Student: The target is an RNA-binding S4 domain-containing protein from Sphingomonas.

Target sequence: MADTTLRLDQFLCFARFARTRSIAQALIGEGHIRLDGRAIHKSSAQVKVGSVLGLPVGGQVRVVRVEAIPDRRGPAPEAQACYRDLV

Starting nanobody: QVQLQESGGGLVQAGGSLRLSCTASGRISGILLMGWFRQAPGKDREFVAAISKKGRTTDNAGSVKGRFTISRDNAKNTVYLQMNSLKPEDTAVYYCAAIARLSEASPTVEFYWGQGTQVTVSS

A model of the two together, with the target as the first chain:
């Protein structure tokens, strides 16, 4: 099995919830992200397929389930295939 | 805050069925979705299924697809998990979860959890 997890900051960047990894790290530091119901403050927290994230993005709240682990920040359709909005 | 009450767990033979219920009370207007997670001994809690306020359903396709169905009775603020064709690996404590906005203006959601209900599937 190839990579089964990814750092939260990388995931937010690759899945296009944050434009850069630095912006992802700032979002995580604000303390508003939930990973499987836990508040997460560490950028190195591991995300896997099946993880449920509560995210404050663009003045909106998103609740997403991770569907695939991205290996790069690709085009928007590729990024969107890596998660499913649960709301 | 949101309070959750689960019921319906128990002991069942492999191949059998159970139906879990979870009723929400308290500040329910902020709930965006409700669902189920489970935790087997020695493992991390894992997502099972969820249903949104609009009725959109999602399940853990790799482990439960085709066997578990989530549904919602909005009038009763209750979600149900119909579990069919149960396998010993489905043995776990099942937790109802409600995911709710902290306030209308808040960018943050909070997870609220029930106390859990044991499901045991014997071979």
């Amino acid at each position: 099995m190839a990579d089964t997890t990814l750092r939260l900051d990388q995931f937010l960047c690759f899945a296009r919830f944050a434009r850069t990894r630095s912006i992802a790290q700032a979002l995580i530091g604000e303390g508003h992200i939930r990973l499987d119901g836990r508040a997460i403050h560490k950028s190195s927290a591991q995300v896997k397929v099946g993880s449920v994230l509560g995210l404050p993005v663009g003045g909106q709240v998103r609740v997403v389930r991770v569907e695939a682990i991205p290996d790069r920040r690709g085009p928007a359709p590729e990024a969107q295939a890596c998660y499913r909005d649960l709301v | 805050q949101v309070q959750l009450q689960e019921s319906g767990g128990g002991l069942v033979q492999a191949g059998g069925s159970l139906r879990l219920s979870c009723t929400a009370s308290g500040r329910i207007s902020g709930i965006l979705l409700m669902g189920w997670f489970r935790q087997a001994p020695g493992k991390d809690r894992e997502f099972v299924a969820a249903i949104s306020k609009k009725g959109r359903t999602t399940d853990n396709a790799g482990s439960v697809k085709g066997r578990f169905t989530i549904s919602r009775d909005n009038a009763k603020n209750t979600v149900y998990l119909q579990m069919n064709s149960l396998k010993p690996e489905d043995t776990a404590v099942y937790y109802c979860a409600a995911i709710a906005r902290l306030s209308e203006a808040s960018p943050t959601v909070e997870f609220y959890w029930g106390q859990g209900t044991q499901v045991t599937v014997s071979s």

Tutor: The structures and outcomes we discuss are computed rather than measured, so real binding may differ.

Student: Numbering sequentially along each chain, what does F111N do in the nanobody's CDR3?

Tutor: It is predicted to be strongly deleterious. Phe111 lies against target Arg34, Asp36, Gly37 and Val52, whereas with Asn the model finds no reliable binding arrangement. A small polar amide probably cannot replace the ring's broad surface. The starting design remains the incumbent, our best so far.

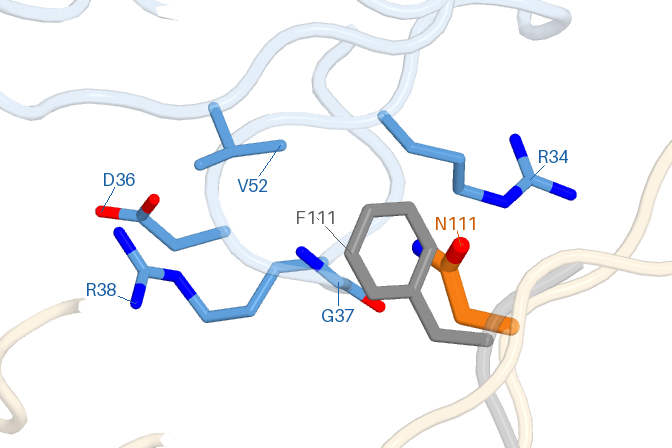
F111N, overlaid on the earlier design's pose near target Arg34, Asp36, Gly37 and Val52, with the old side chain gray, the new one orange and target residues blue. These views use one predicted model apiece and draw its polar contacts as dashes; only those that persist from model to model count as bonds in the text.

Student: What about R56K in CDR2?

Tutor: The predicted effect is neutral, so the incumbent stays. Like Arg, Lys hydrogen-bonds to the backbone of target Asp85 and sits near the similarly charged target Arg84. Binder Val109 loses contact with target Val63, at no evident cost.

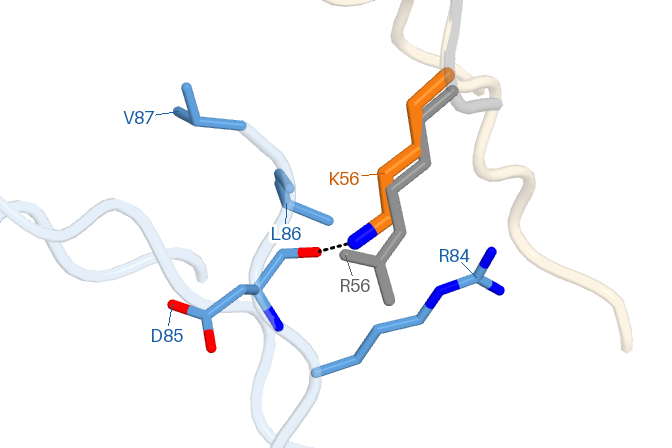
R56K beside target Arg84, Asp85, Leu86 and Val87.

Student: And V109E in CDR3?

Tutor: Predicted affinity is far lower, and we keep Val. It rests on target Val61 and Val63, while the Glu variant cannot be placed with confidence. Burying a carboxylate against these valines would likely cost it water without supplying a partner.

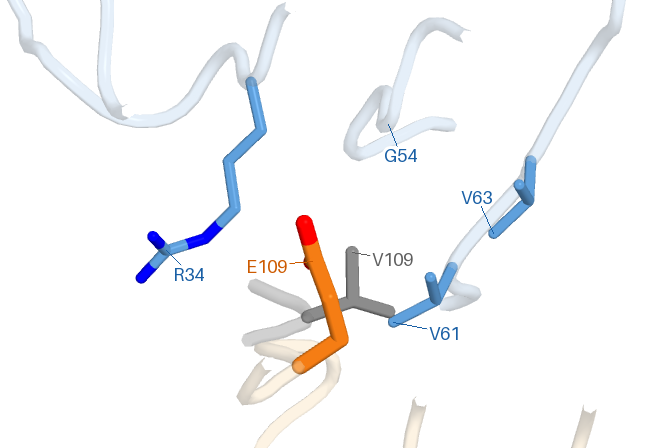
V109E with target Arg34, Gly54, Val61 and Val63.

Student: How does S52Y in CDR2 fare?

Tutor: The predicted effect is strongly negative, and Ser stays. It touches target Val87, but Tyr leaves the complex without a dependable pose. The ring may be too bulky for this spot.

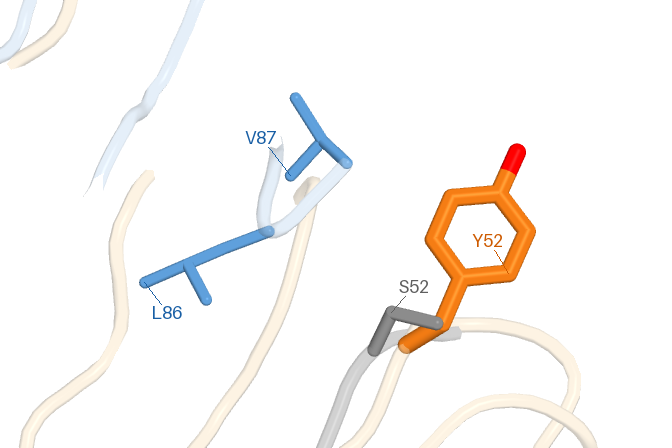
S52Y near target Leu86 and Val87.

Student: What happens with F111E?

Tutor: It is predicted to be highly deleterious and is dropped. Phe's contacts around target Arg34 and Val52 give way to an uncertain pose. Glu could in principle pair with Arg34, but it removes the ring and brings negative charge toward target Asp36.

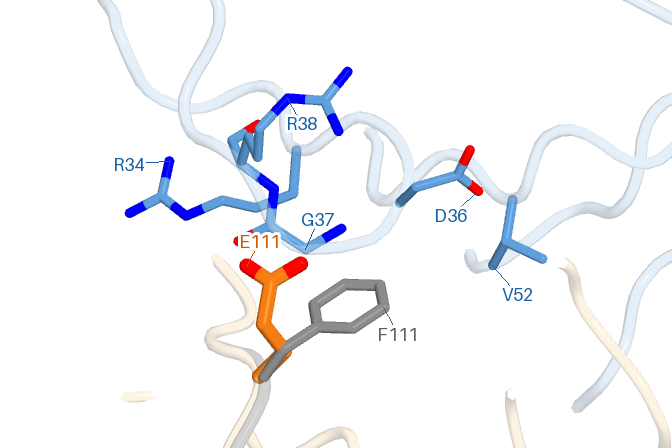
F111E, overlaid on the earlier design's pose near target Arg34, Asp36, Gly37 and Val52.

Student: Does R101K in CDR3 matter?

Tutor: It is predicted to be neutral, leaving the incumbent in place. Arg only grazes target Val61, and Lys makes no persistent contact, so there seems little to lose.

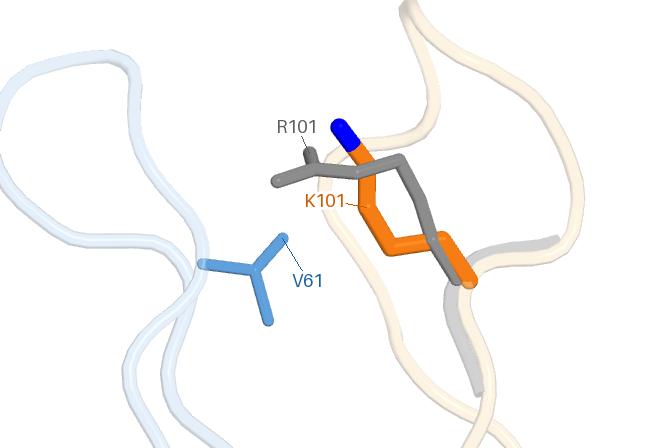
R101K near target Val61.

Student: What does S52N do?

Tutor: Predicted affinity is higher, making this the new incumbent. Asn touches target Val87 as Ser does, while binder Thr108 loses its hydrogen bond to target His32. Those contacts do not explain the gain, though a modestly larger side chain may fit where Tyr does not.

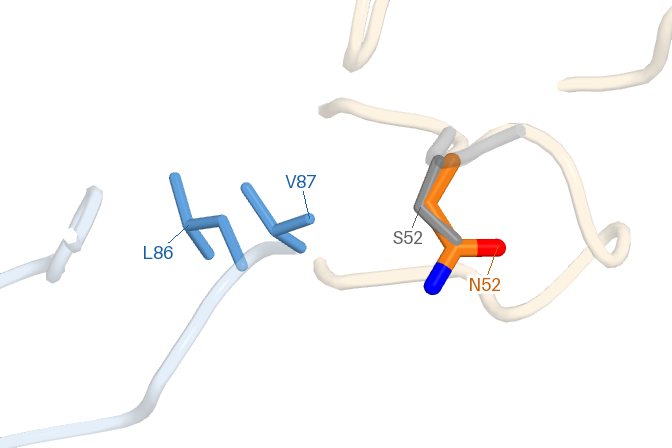
S52N near target Leu86 and Val87.

Student: What about L33V in CDR1?

Tutor: This substitution is predicted to be beneficial and is carried forward. In the incumbent, Leu touches target Val63 and Leu86; Val touches Leu86 and Val87 instead. Binder Thr57 and Thr58 gain hydrogen bonds to target Arg84, and binder Thr108 regains its bond to target His32. The shorter side chain may let the neighboring loops settle more favorably.

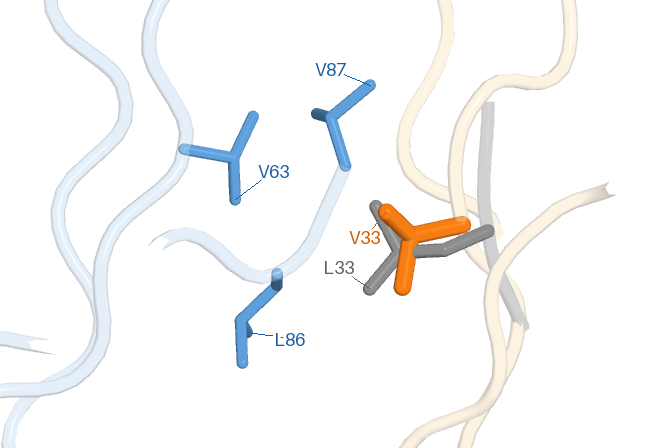
L33V among target Val63, Leu86 and Val87.

Student: The next round combines T57K in CDR2 with T108L in CDR3. What follows?

Tutor: The predicted effect is positive, and both join the incumbent. Thr57 has a backbone hydrogen bond with target Arg84, whereas the longer Lys bonds to the backbone of target Asp85 and Val87 and lies against Leu86. Binder Arg56 gives up its bonds to those same two residues, along with its proximity to Arg84's positive charge.

Leu108 loses Thr's hydrogen bond to target His32 but still touches it and also reaches target Pro56, a suitable nonpolar partner. Elsewhere, binder Asp59 gains a salt bridge with target Arg65, and binder Leu32 meets target Val61. With both substitutions arriving together, neither can take the credit alone.

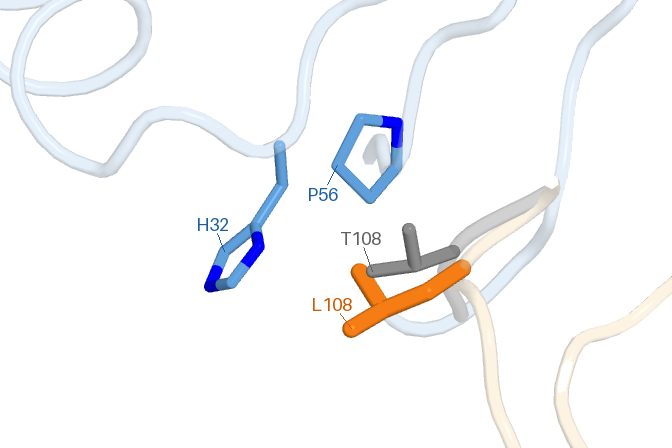
T108L beside target His32 and Pro56.

Student: How does L32Y in CDR1 compare?

Tutor: Predicted affinity is lower, so Leu stays. Both residues touch target Val61 and Val87, but with Tyr, binder Lys57 loses its contact with target Leu86 and its bond to the Val87 backbone. The larger ring may disturb the fit nearby.

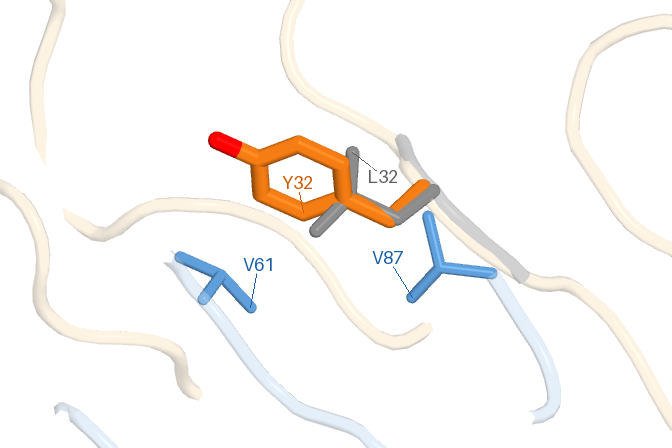
L32Y with target Val61 and Val87.

Student: And L108M together with E110R, both in CDR3?

Tutor: The pair is predicted to be strongly deleterious, and neither is kept. Met preserves Leu's contacts with target His32 and Pro56. Glu110, however, forms a salt bridge with target Arg34, while Arg there has no lasting contact. Charge reversal is the likelier cause, although this round does not isolate it.

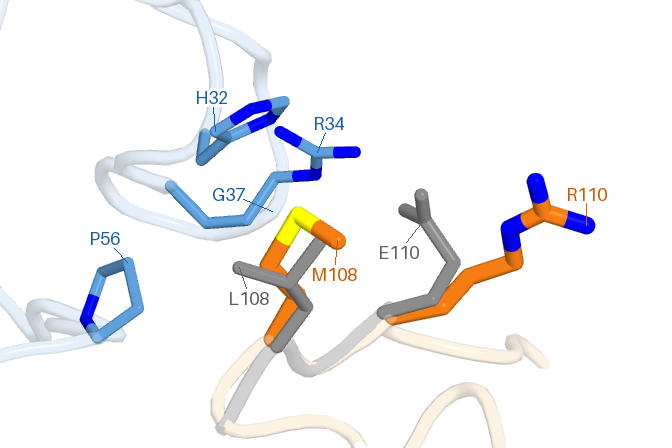
L108M and E110R with target His32, Arg34, Gly37 and Pro56.

Student: What does F111I give?

Tutor: The predicted effect is strongly negative, so Phe remains. Ile keeps target Arg34 and Gly37 but loses Asp36 and Val52, and binder Lys57 loses its bond to target Val87. Alongside Asn and Glu, this suggests that the site needs the ring's breadth, and that hydrophobicity alone is insufficient.

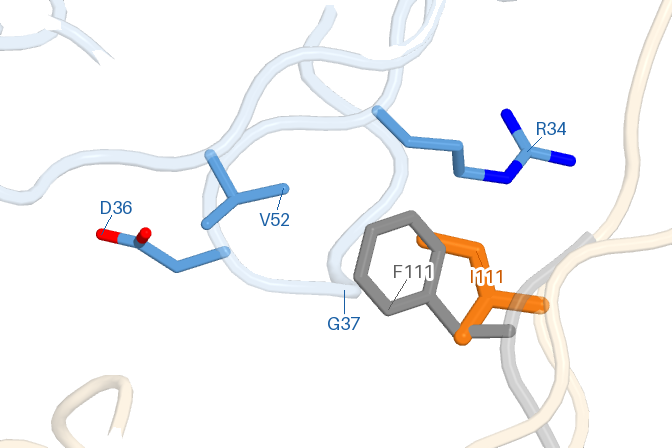
F111I with target Arg34, Asp36, Gly37 and Val52.

Student: What about L108R?

Tutor: It is predicted to be neutral, and Leu is retained. Arg stays against target His32 and adds a hydrogen bond to it, but loses Leu's contact with target Pro56. The two changes may offset each other.

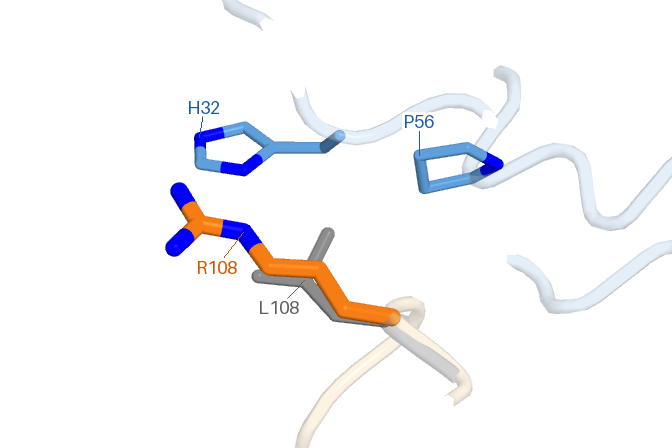
L108R beside target His32 and Pro56.

Student: How does L32F turn out?

Tutor: Predicted affinity falls, and the incumbent stands. Phe touches target Val61 and Val87 as Leu does, yet binder Lys57 again loses its bond to the Val87 backbone. Since Phe lacks Tyr's hydroxyl, the ring itself is probably the shared problem.

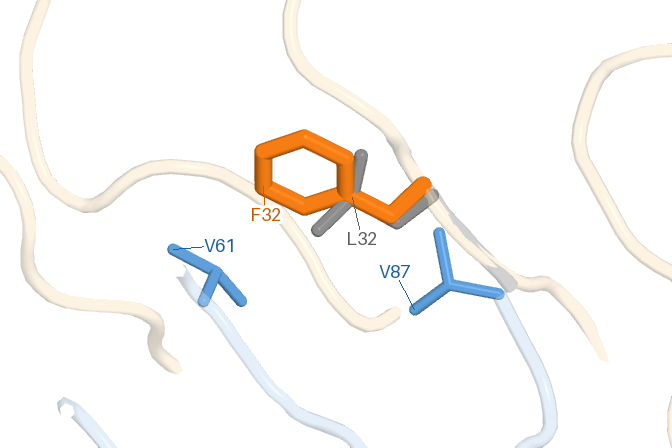
L32F with target Val61 and Val87.

Student: And T58Q in CDR2?

Tutor: The predicted effect is neutral, so Thr stays. Both make a backbone hydrogen bond with target Arg84, which plausibly depends little on the side chain.

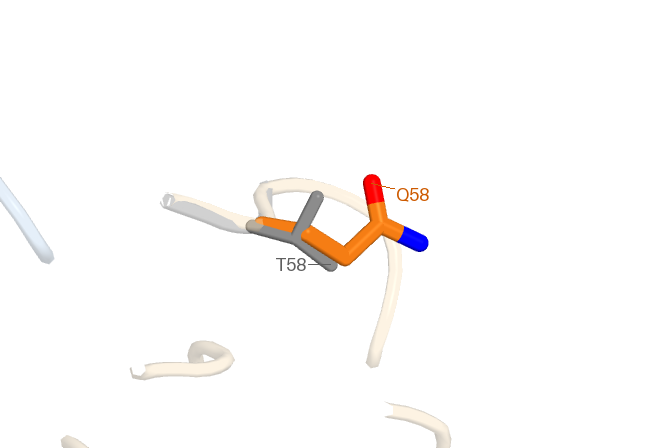
T58Q, with no target residue close enough to be drawn.

Student: What happens when R101K is paired with V109T?

Tutor: Together they are predicted to be deleterious and are discarded. Lys101 rests on target Val61, which Arg only brushes. Thr109 keeps Val61 but loses Val's contact with target Gly54. Because R101K alone is predicted to be neutral in an earlier design, suspicion falls on Thr's hydroxyl in a nonpolar patch, though that is an inference.

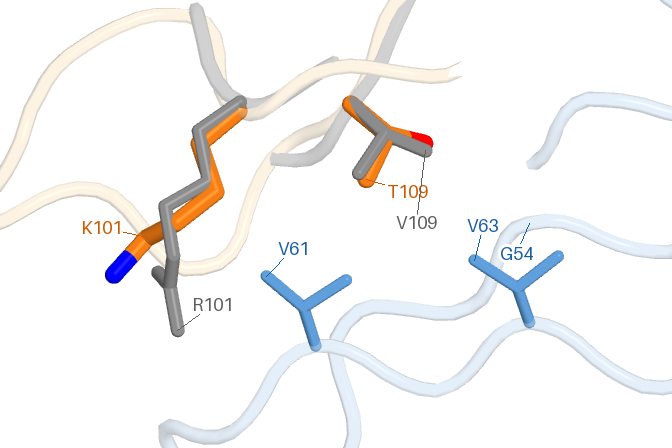
R101K and V109T near target Gly54, Val61 and Val63.

Student: What does A50L do in CDR2?

Tutor: Predicted affinity is about the same, and Ala remains. It scarcely reaches target Leu86, whereas Leu presses against Leu86 and Val52, and binder Phe47 gains target Gly50. Meanwhile binder Val33, Asn52 and Lys57 lose interactions with target Val87, so the extra bulk seems to trade one set of contacts for another.

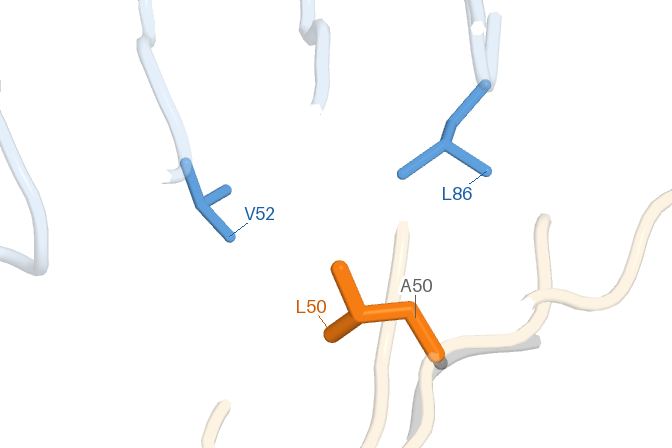
A50L near target Val52 and Leu86.

Student: What about A105T in CDR3?

Tutor: It is predicted to be neutral and is not adopted. Neither residue stays in contact with the target, which probably explains the indifference.

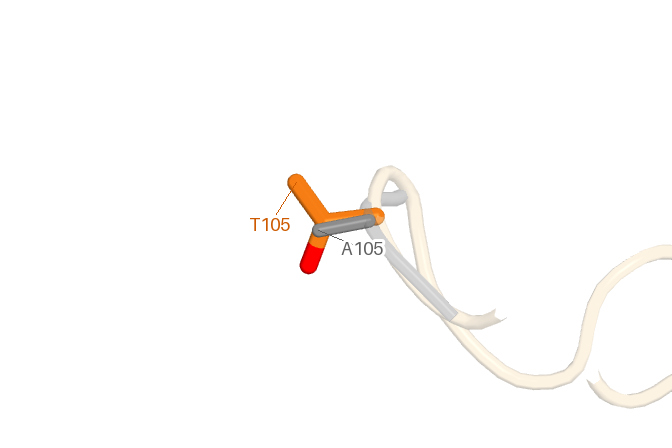
A105T, with no target residue near enough to be shown.

Student: And V109A?

Tutor: The predicted effect is neutral, so Val stays. Ala keeps target Val61 and loses Gly54, just as Thr does. Losing Gly54 therefore seems tolerable, and polarity better accounts for the results with Thr and Glu.

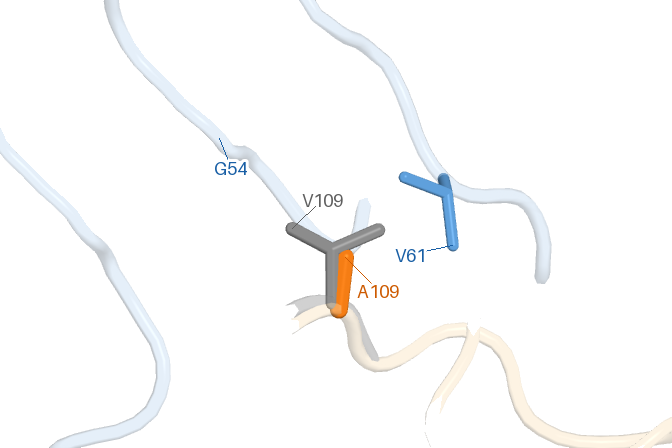
V109A beside target Gly54 and Val61.

Student: Which design comes out best overall?

Tutor: The one carrying L33V, S52N, T57K and T108L. Its predicted affinity is far higher than the starting design's, and its interface is modelled with confidence.

Final nanobody: QVQLQESGGGLVQAGGSLRLSCTASGRISGILVMGWFRQAPGKDREFVAAINKKGRKTDNAGSVKGRFTISRDNAKNTVYLQMNSLKPEDTAVYYCAAIARLSEASPLVEFYWGQGTQVTVSS

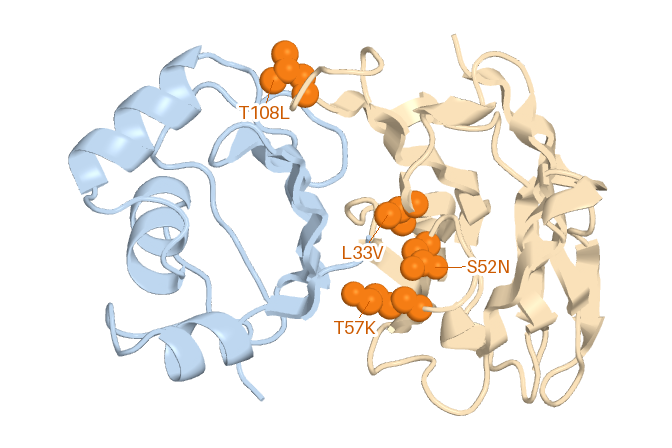
The final complex, with the target pale blue, the binder pale orange and the side chains that differ from the start as orange spheres.

Student: So what does this target want from a binder?

Tutor: In CDR3, the predictions favor Phe111 spanning target Arg34, Asp36, Gly37 and Val52, a small nonpolar residue at 109 against target Val61, and probably an acidic residue at 110 to pair with Arg34. Binder position 108 accepts Leu or Arg beside target His32.

Around target Leu86 and Val87, they favor a compact fit from binder Leu32, Val33 and Asn52. In the best design, binder Lys57 bonds to the target backbone there and Asp59 pairs with target Arg65 and Arg84, while framework Phe37 and Phe47 cover target Val52, though their individual contributions are untested.

The predictions argue against replacing Phe111 with Asn, Glu or Ile, against rings at binder positions 32 and 52, against polar or charged residues at 109, and probably against a positive charge at 110.